# Fitting a nanobody to the strands of GrlR

A surface built from β-strands poses a mixed chemical problem: valines lie beside threonines and charged side chains, so a binder must cover nonpolar groups without leaving buried polar ones unpaired. Here that surface, with its neighbouring loops, belongs to GrlR, a negative regulator of type III secretion from Alphaproteobacteria.

Target sequence, possibly a single domain: MLPDGRYSAWFRIPDKEGMGIITLADGRLSGGDTVIAYSGSYIQNGDAFTATIATRRHADGQPTIFGIDEVEIDLVGTSKTTTASCRGVVKQRPDVPFEVVLVRMEG

Starting nanobody (VHH): QLQLVESGGGLVQAGGSMRLSCAASGTGYIDYVGWHRQAPGKQRELVAKIFNGRPSYDDSVKGRFTISRDNTKNTVYLQMNSLKVEDTAVYYCAAITHSDGLPEYWGQGTQVTVSS

The predicted pose of the binder on its target:
Amino acid sequence: MLPDGRYSAWFRIPDKEGMGIITLADGRLSGGDTVIAYSGSYIQNGDAFTATIATRRHADGQPTIFGIDEVEIDLVGTSKTTTASCRGVVKQRPDVPFEVVLVRMEG
Amino acid sequence: QLQLVESGGGLVQAGGSMRLSCAASGTGYIDYVGWHRQAPGKQRELVAKIFNGRPSYDDSVKGRFTISRDNTKNTVYLQMNSLKVEDTAVYYCAAITHSDGLPEYWGQGTQVTVSS
């Protein structure tokens, strides 16, 4: 199970990659980058990690890597102590393969 | 390993109803299961899903379609009511499991044709 804390979120689709920062605590997920905010919830059962995430714009800049500001994402992942590898389904672009790796940030 | 087999498609008149079934065989917890459709010349779209036990729907089918899951039969259903010509598509069942690599499984699809 992932401990509470801050994580770097490395995410990719074909031809594009990005990085954001998230905080996990008490089943709630929040974070973002300088343009896009993330919010959502997560559940953990042993090594199984699942999350539902919504994005929204909070500043001028580039949209998400999907080319739209607001998406809803379901993540299915497997955690190991301080990391998780996830596959995502993006409601607005279910045709696009989406992967995320979470890595806990030290301090 | 998981295998998904869709059934229940066919020809139906507009305004009619049809129920699709997706029978799952094999092993692995299914964390995500959904129905997708692809009309000729269009990209595949998500129609309905169950994720963490919660169903949700594309706006175009809300109030007309219902997804449900019978764990004793390892089967997912899509009840489609008040069908429209625009619902004509090949319908696919898809699932993601917590096996190594988080594999995504797809059925072969079942044709639904709605005539006016």

Numbering runs sequentially along each chain and follows no antibody scheme. All structures and outcomes here are computed predictions about the interface, not measurements. Each design edits the current lead, the best binder so far, and is compared with it.

## Design 1: Y32H and F51K

Binder Y32 in CDR1 rests on target V89, while F51 in CDR2 covers target T50, A51, D74, L75 and V76. What do histidine and lysine do in their place?

Prediction: The design comes out far behind, with no reliable pose. A charge on a largely nonpolar patch may be costly, but the two edits cannot be separated.

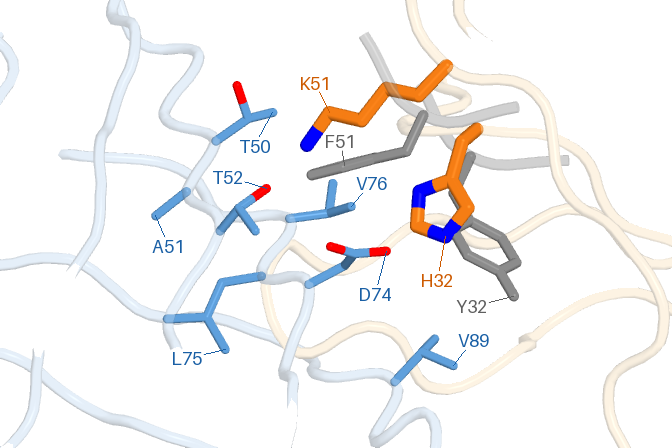
F51K and Y32H laid onto the earlier pose, with old side chains gray, new ones orange and target residues, including T50, V76 and V89, blue. Dashes in these pictures mark polar contacts in a single prediction; the text goes by what most predictions agree on, which may be fewer bonds.

## Design 2: I96P

In CDR3, binder I96 lies against target V76 and R87. How does proline fare there?

Prediction: It is expected to hurt greatly, and the binder's placement becomes uncertain. Proline restricts the backbone and removes its amide hydrogen, which may distort the base of the loop.

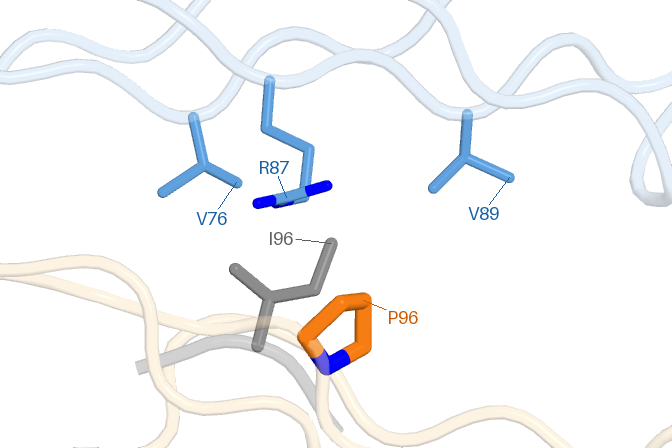
I96P laid onto the earlier pose, beside target V76, R87 and V89.

## Design 3: F51L and H98A

Binder F51 spans the target patch around T50 and V76. H98 in CDR3 contacts target A48 and V76 and hydrogen-bonds to the G77 backbone. What if both shrink?

Prediction: This design is predicted to bind worse. No dependable pose emerges; lost surface coverage at either position is a plausible cause.

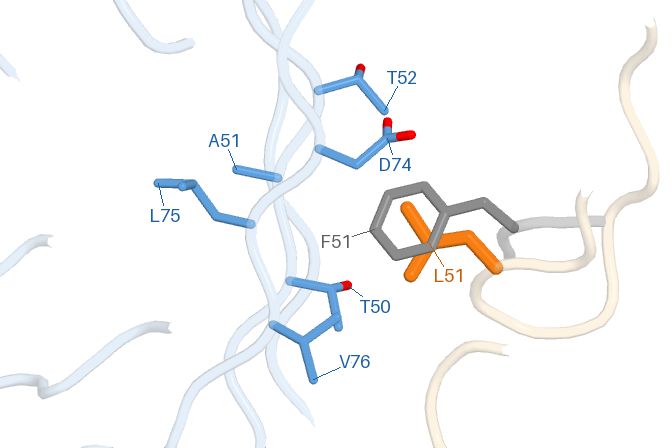
F51L among target T50, A51, D74 and V76.

## Design 4: D31G

Binder D31 in CDR1 leans on target V76. Does removing its side chain matter?

Prediction: The design comes out about level, and the edit is not kept. Glycine only grazes target V76, suggesting that the original contact contributes little.

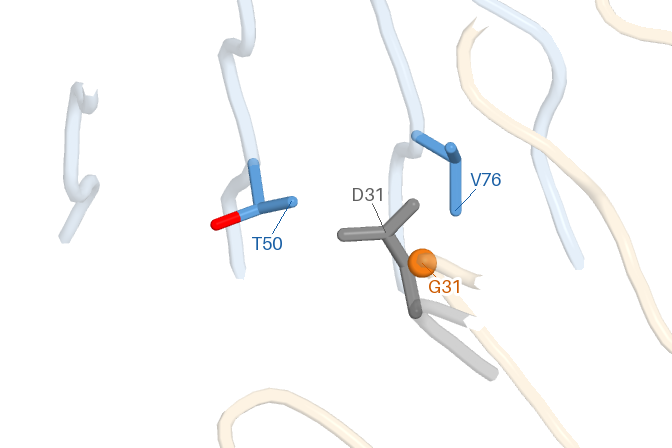
D31G near target T50 and V76.

## Design 5: N52G and L102G

Binder N52 in CDR2 touches target I43 and hydrogen-bonds to T50. L102 in CDR3 covers target V76, G77, C86 and R87, its backbone bonding to R87. What happens with glycine at both?

Prediction: Little change is expected, and the current lead stays. Binder G52 has no stable contact and G102 just brushes target R87. Binder I96 loses target R87, while binder H98 trades target V76 and G77 for a backbone hydrogen bond to T78. That bond may compensate, but the contacts do not fully explain the tie.

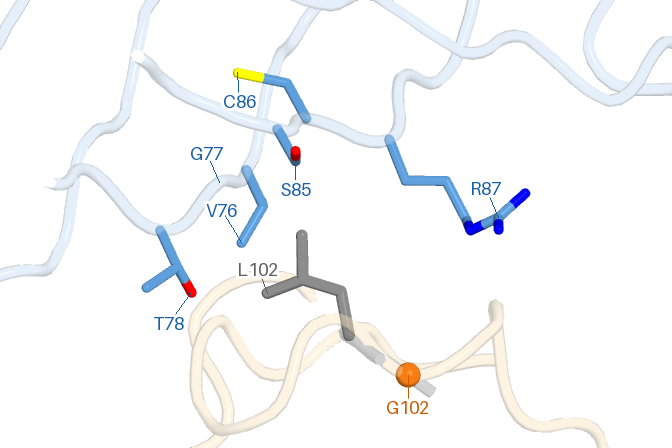
L102G beside target V76, G77, C86 and R87.

## Design 6: H98A and E104S

Binder H98 bonds to the target G77 backbone and touches A48 and V76; E104, also in CDR3, hardly reaches target R87. What follows from alanine and serine?

Prediction: Binding is predicted to be much worse, and no pose is trustworthy. Losing the histidine's contacts may matter, as may losing the glutamate's charge.

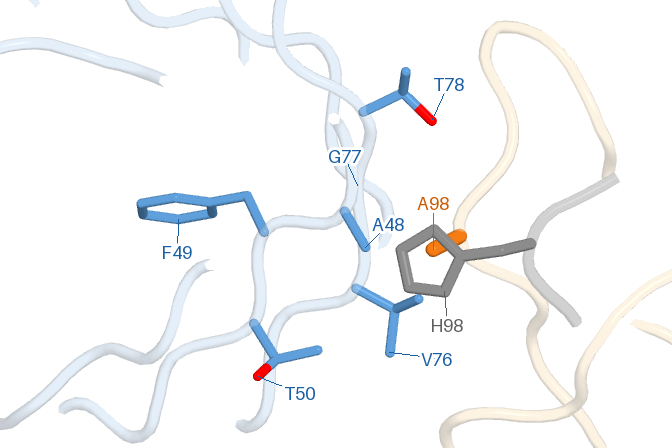
H98A near target A48, V76, G77 and T78.

## Design 7: N52F

Binder N52 sits by target I43, hydrogen-bonded to T50. How does a nonpolar ring compare?

Prediction: Phenylalanine falls far behind, leaving the pose unresolved. Since glycine is tolerated here in design 5, the ring's bulk is a likelier cause than the missing hydrogen bond.

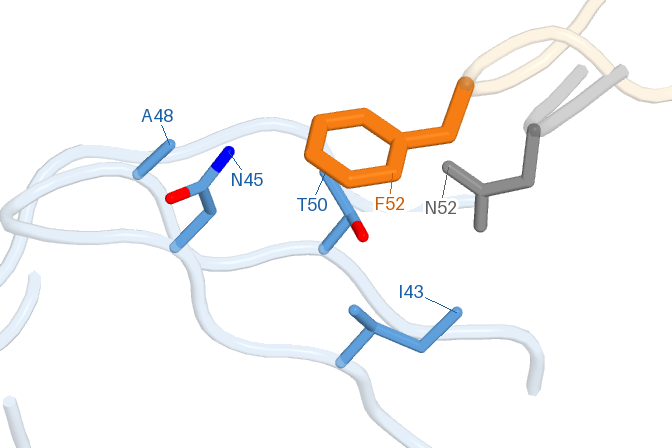
N52F beside target I43, N45, A48 and T50.

## Design 8: Y32W

Binder Y32 contacts target V89. What does the larger ring system of tryptophan do?

Prediction: The design comes out far ahead and becomes the current lead. W32 keeps target V89 and adds both packing and a hydrogen bond with D74. Indole probably suits this spot by offering a broad face to the valine and an NH to the aspartate. Elsewhere, binder H98 leaves target V76 and hydrogen-bonds to T78.

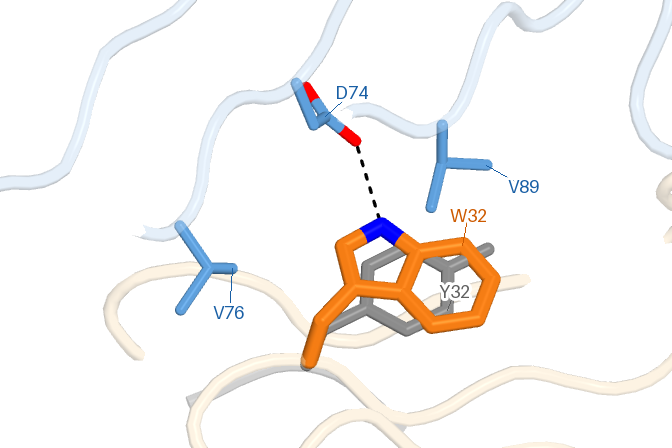
Y32W with target D74, V76 and V89.

## Design 9: L102Y

Binder L102 now lies on target V76, G77 and C86, its backbone bonded to R87. What changes with tyrosine?

Prediction: The edit is expected to hurt badly. Y102 gains hydrogen bonds to target G77 and T78 but leaves C86. Binder H98 loses its bond to target T78, and framework L46 reaches target K91. The ring may compete with the histidine, so new hydrogen bonds need not bring a net gain.

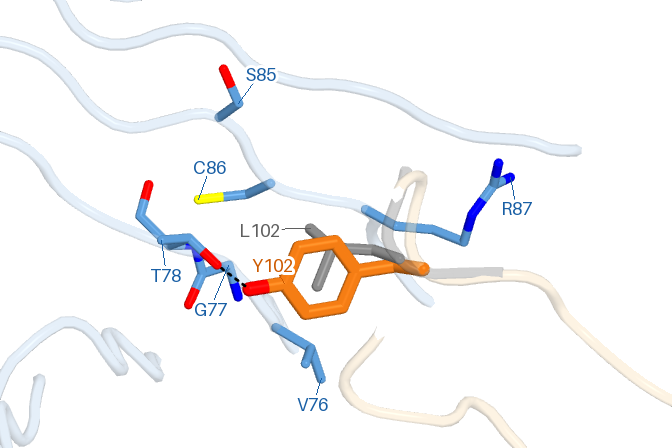
L102Y beside target V76, G77, T78 and R87.

## Design 10: F51N and L102W

Binder F51 covers target T50, A51, D74 and V76, and binder L102 meets target V76, G77, C86 and R87. How do a small amide and a large indole fare?

Prediction: Together they land far behind, without a credible pose. Asparagine may cover too little and tryptophan may crowd the site, though neither is tested alone.

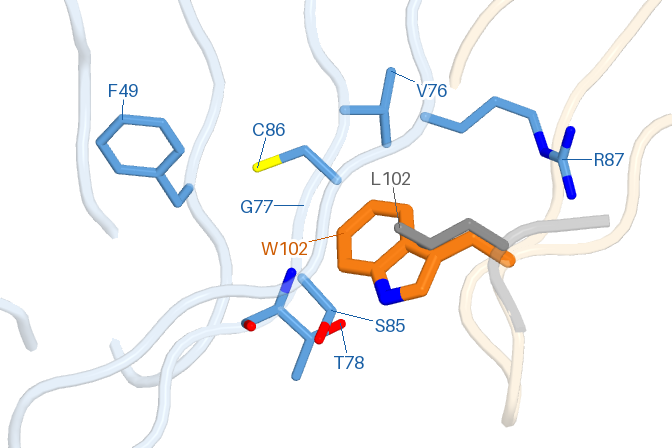
L102W laid onto the earlier pose, near target V76, T78, C86 and R87.

## Design 11: P103Y

Binder P103 in CDR3 makes only glancing contact with target R87. Does tyrosine make a difference?

Prediction: It is expected to help, and joins W32 in the current lead. Y103 itself holds no lasting target contact. Binder L102 gains target S85, binder H98 now bonds to target T78 through its own backbone, and binder G101 loses a backbone bond to target R87. The benefit seems indirect, perhaps from a loop that settles differently without proline.

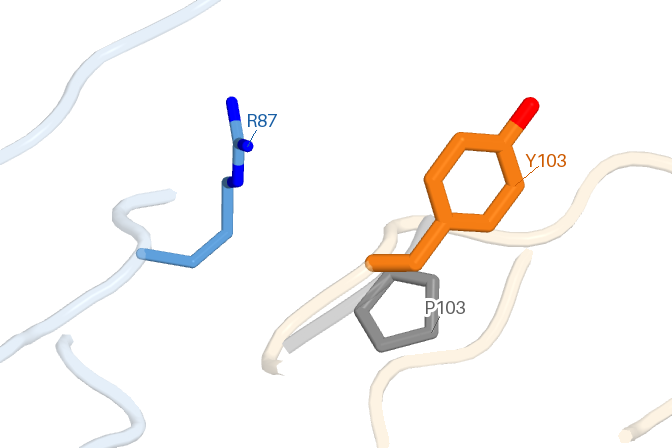
P103Y near target R87.

## Design 12: I96V and H98V

Binder I96 touches target V76 and R87; binder H98 touches target A48 and bonds through its backbone to T78. What do two valines bring?

Prediction: The pair is predicted to bind far worse. V96 keeps the same partners, while V98 shifts onto target V76, G77 and T78 without the hydrogen bond. Framework H36 and L46 pick up target P94 and K91, respectively. The lost bond or thinner packing could be responsible.

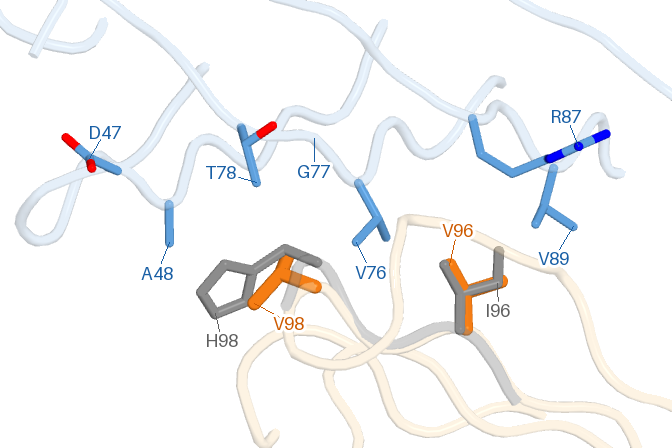
H98V and I96V among target A48, V76, T78 and R87.

## Design 13: N52Q and L102P

Binder N52 meets target I43 and T50. Binder L102 covers target V76, G77, S85 and C86, with a backbone bond to R87. What about a longer amide and a proline?

Prediction: This design comes out ahead, and both edits enter the current lead. Q52 keeps target I43 and the T50 hydrogen bond while adding packing against T50. P102 sits on target S85, C86 and R87, without the backbone bond. Extra reach or a stiffer loop may help, but neither edit can be credited alone.

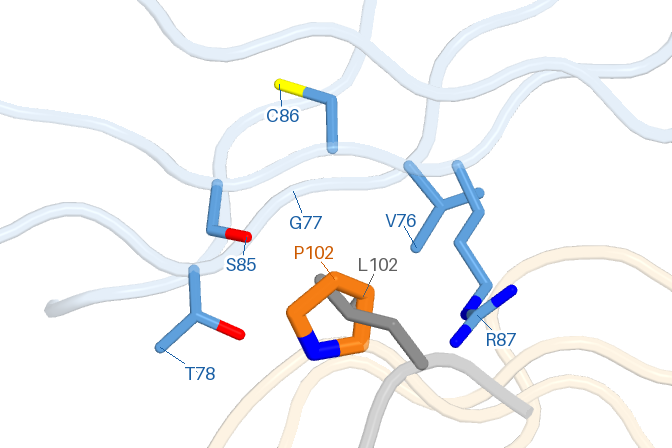
L102P beside target S85, C86 and R87.

## Design 14: H98V

Binder H98 now contacts target D47 and A48, hydrogen-bonding to D47 and, through its backbone, to T78. How does valine do as a single edit?

Prediction: It falls behind the current lead. V98 retains the bond to target T78 but exchanges D47 and A48 for V76 and G77; binder W32 also gains target V76. Valine's side chain cannot hydrogen-bond, which probably makes it a poorer match for this polar edge.

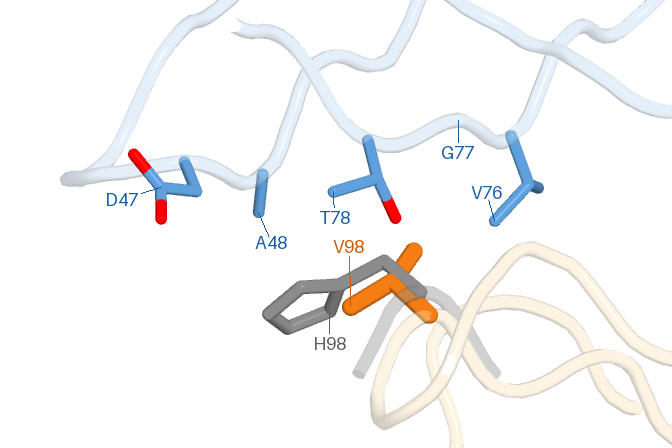
H98V with target D47, A48, V76 and T78.

## Design 15: E104R

Binder E104 scarcely touches target R87. What does reversing its charge do?

Prediction: The reversal is expected to hurt. R104 hydrogen-bonds to the target P94 backbone, and binder T97 and Y103 gain target R87. However, binder P102 loses target S85 and C86, and binder H98 packs against target G77 instead of D47. A positive charge near the target's arginine may rearrange the loop unfavorably.

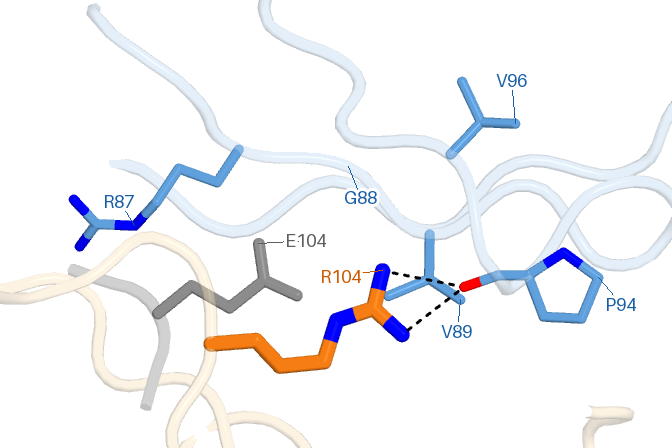
E104R near target R87, V89 and P94.

## Design 16: I96P and G101L

Binder I96 rests on target V76, and the backbone of G101 in CDR3 bonds to target T78. What results from proline and leucine?

Prediction: Much worse binding is predicted, with no settled pose. Proline alone is damaging in design 2 and may suffice here, so the leucine's effect is unknown.

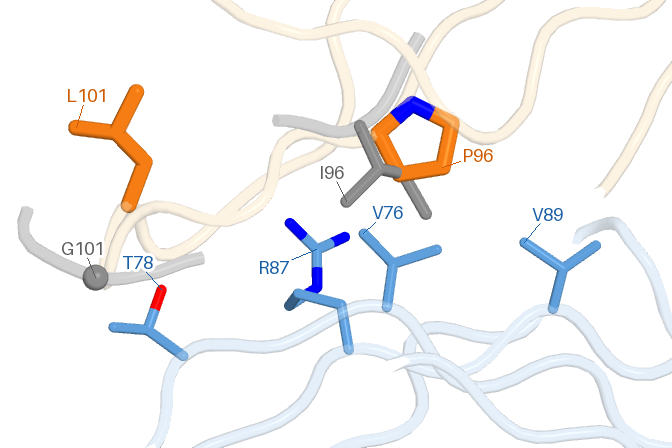
I96P and G101L beside target V76, T78, R87 and V89.

## What the predictions favor

The best design is design 13, carrying Y32W, N52Q, L102P and P103Y. It comes out far ahead of the start in the prediction, with a confidently modelled interface.

Its sequence: QLQLVESGGGLVQAGGSMRLSCAASGTGYIDWVGWHRQAPGKQRELVAKIFQGRPSYDDSVKGRFTISRDNTKNTVYLQMNSLKVEDTAVYYCAAITHSDGPYEYWGQGTQVTVSS

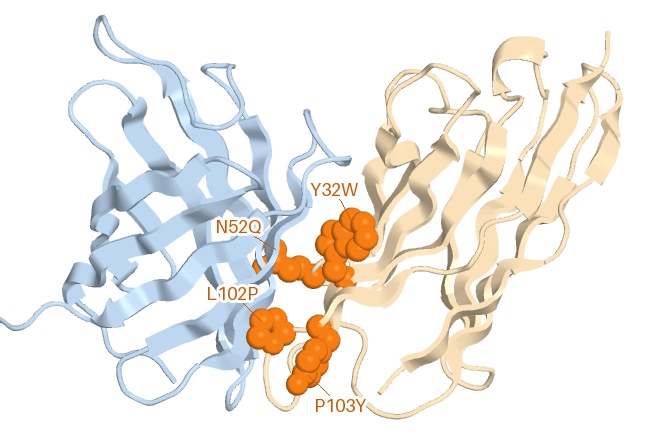
The whole final complex, with the target pale blue, the binder pale orange and side chains that differ from the start as orange spheres.

The predictions favor aromatic cover over the target's strands, with polar partners close by. The clearest preference is tryptophan at binder position 32, serving both target V89 and D74. Binder K49 forms a salt bridge to that aspartate and framework L46 touches target P94, though neither is varied. Binder F51 covers the patch around target T50 and V76; every design replacing it falls behind, although each carries a second edit. At binder position 52, a slim amide fits beside target T50.

In CDR3, the predictions favor isoleucine at 96 against target V76, histidine at 98 for hydrogen bonds to target D47 and T78, and a compact residue such as proline at 102. Tyrosine is preferred to proline at 103, probably through loop shape.

The edits to avoid, on these predictions, are proline at binder position 96, valine at 98, bulky aromatic rings at 52 or 102, and arginine at 104.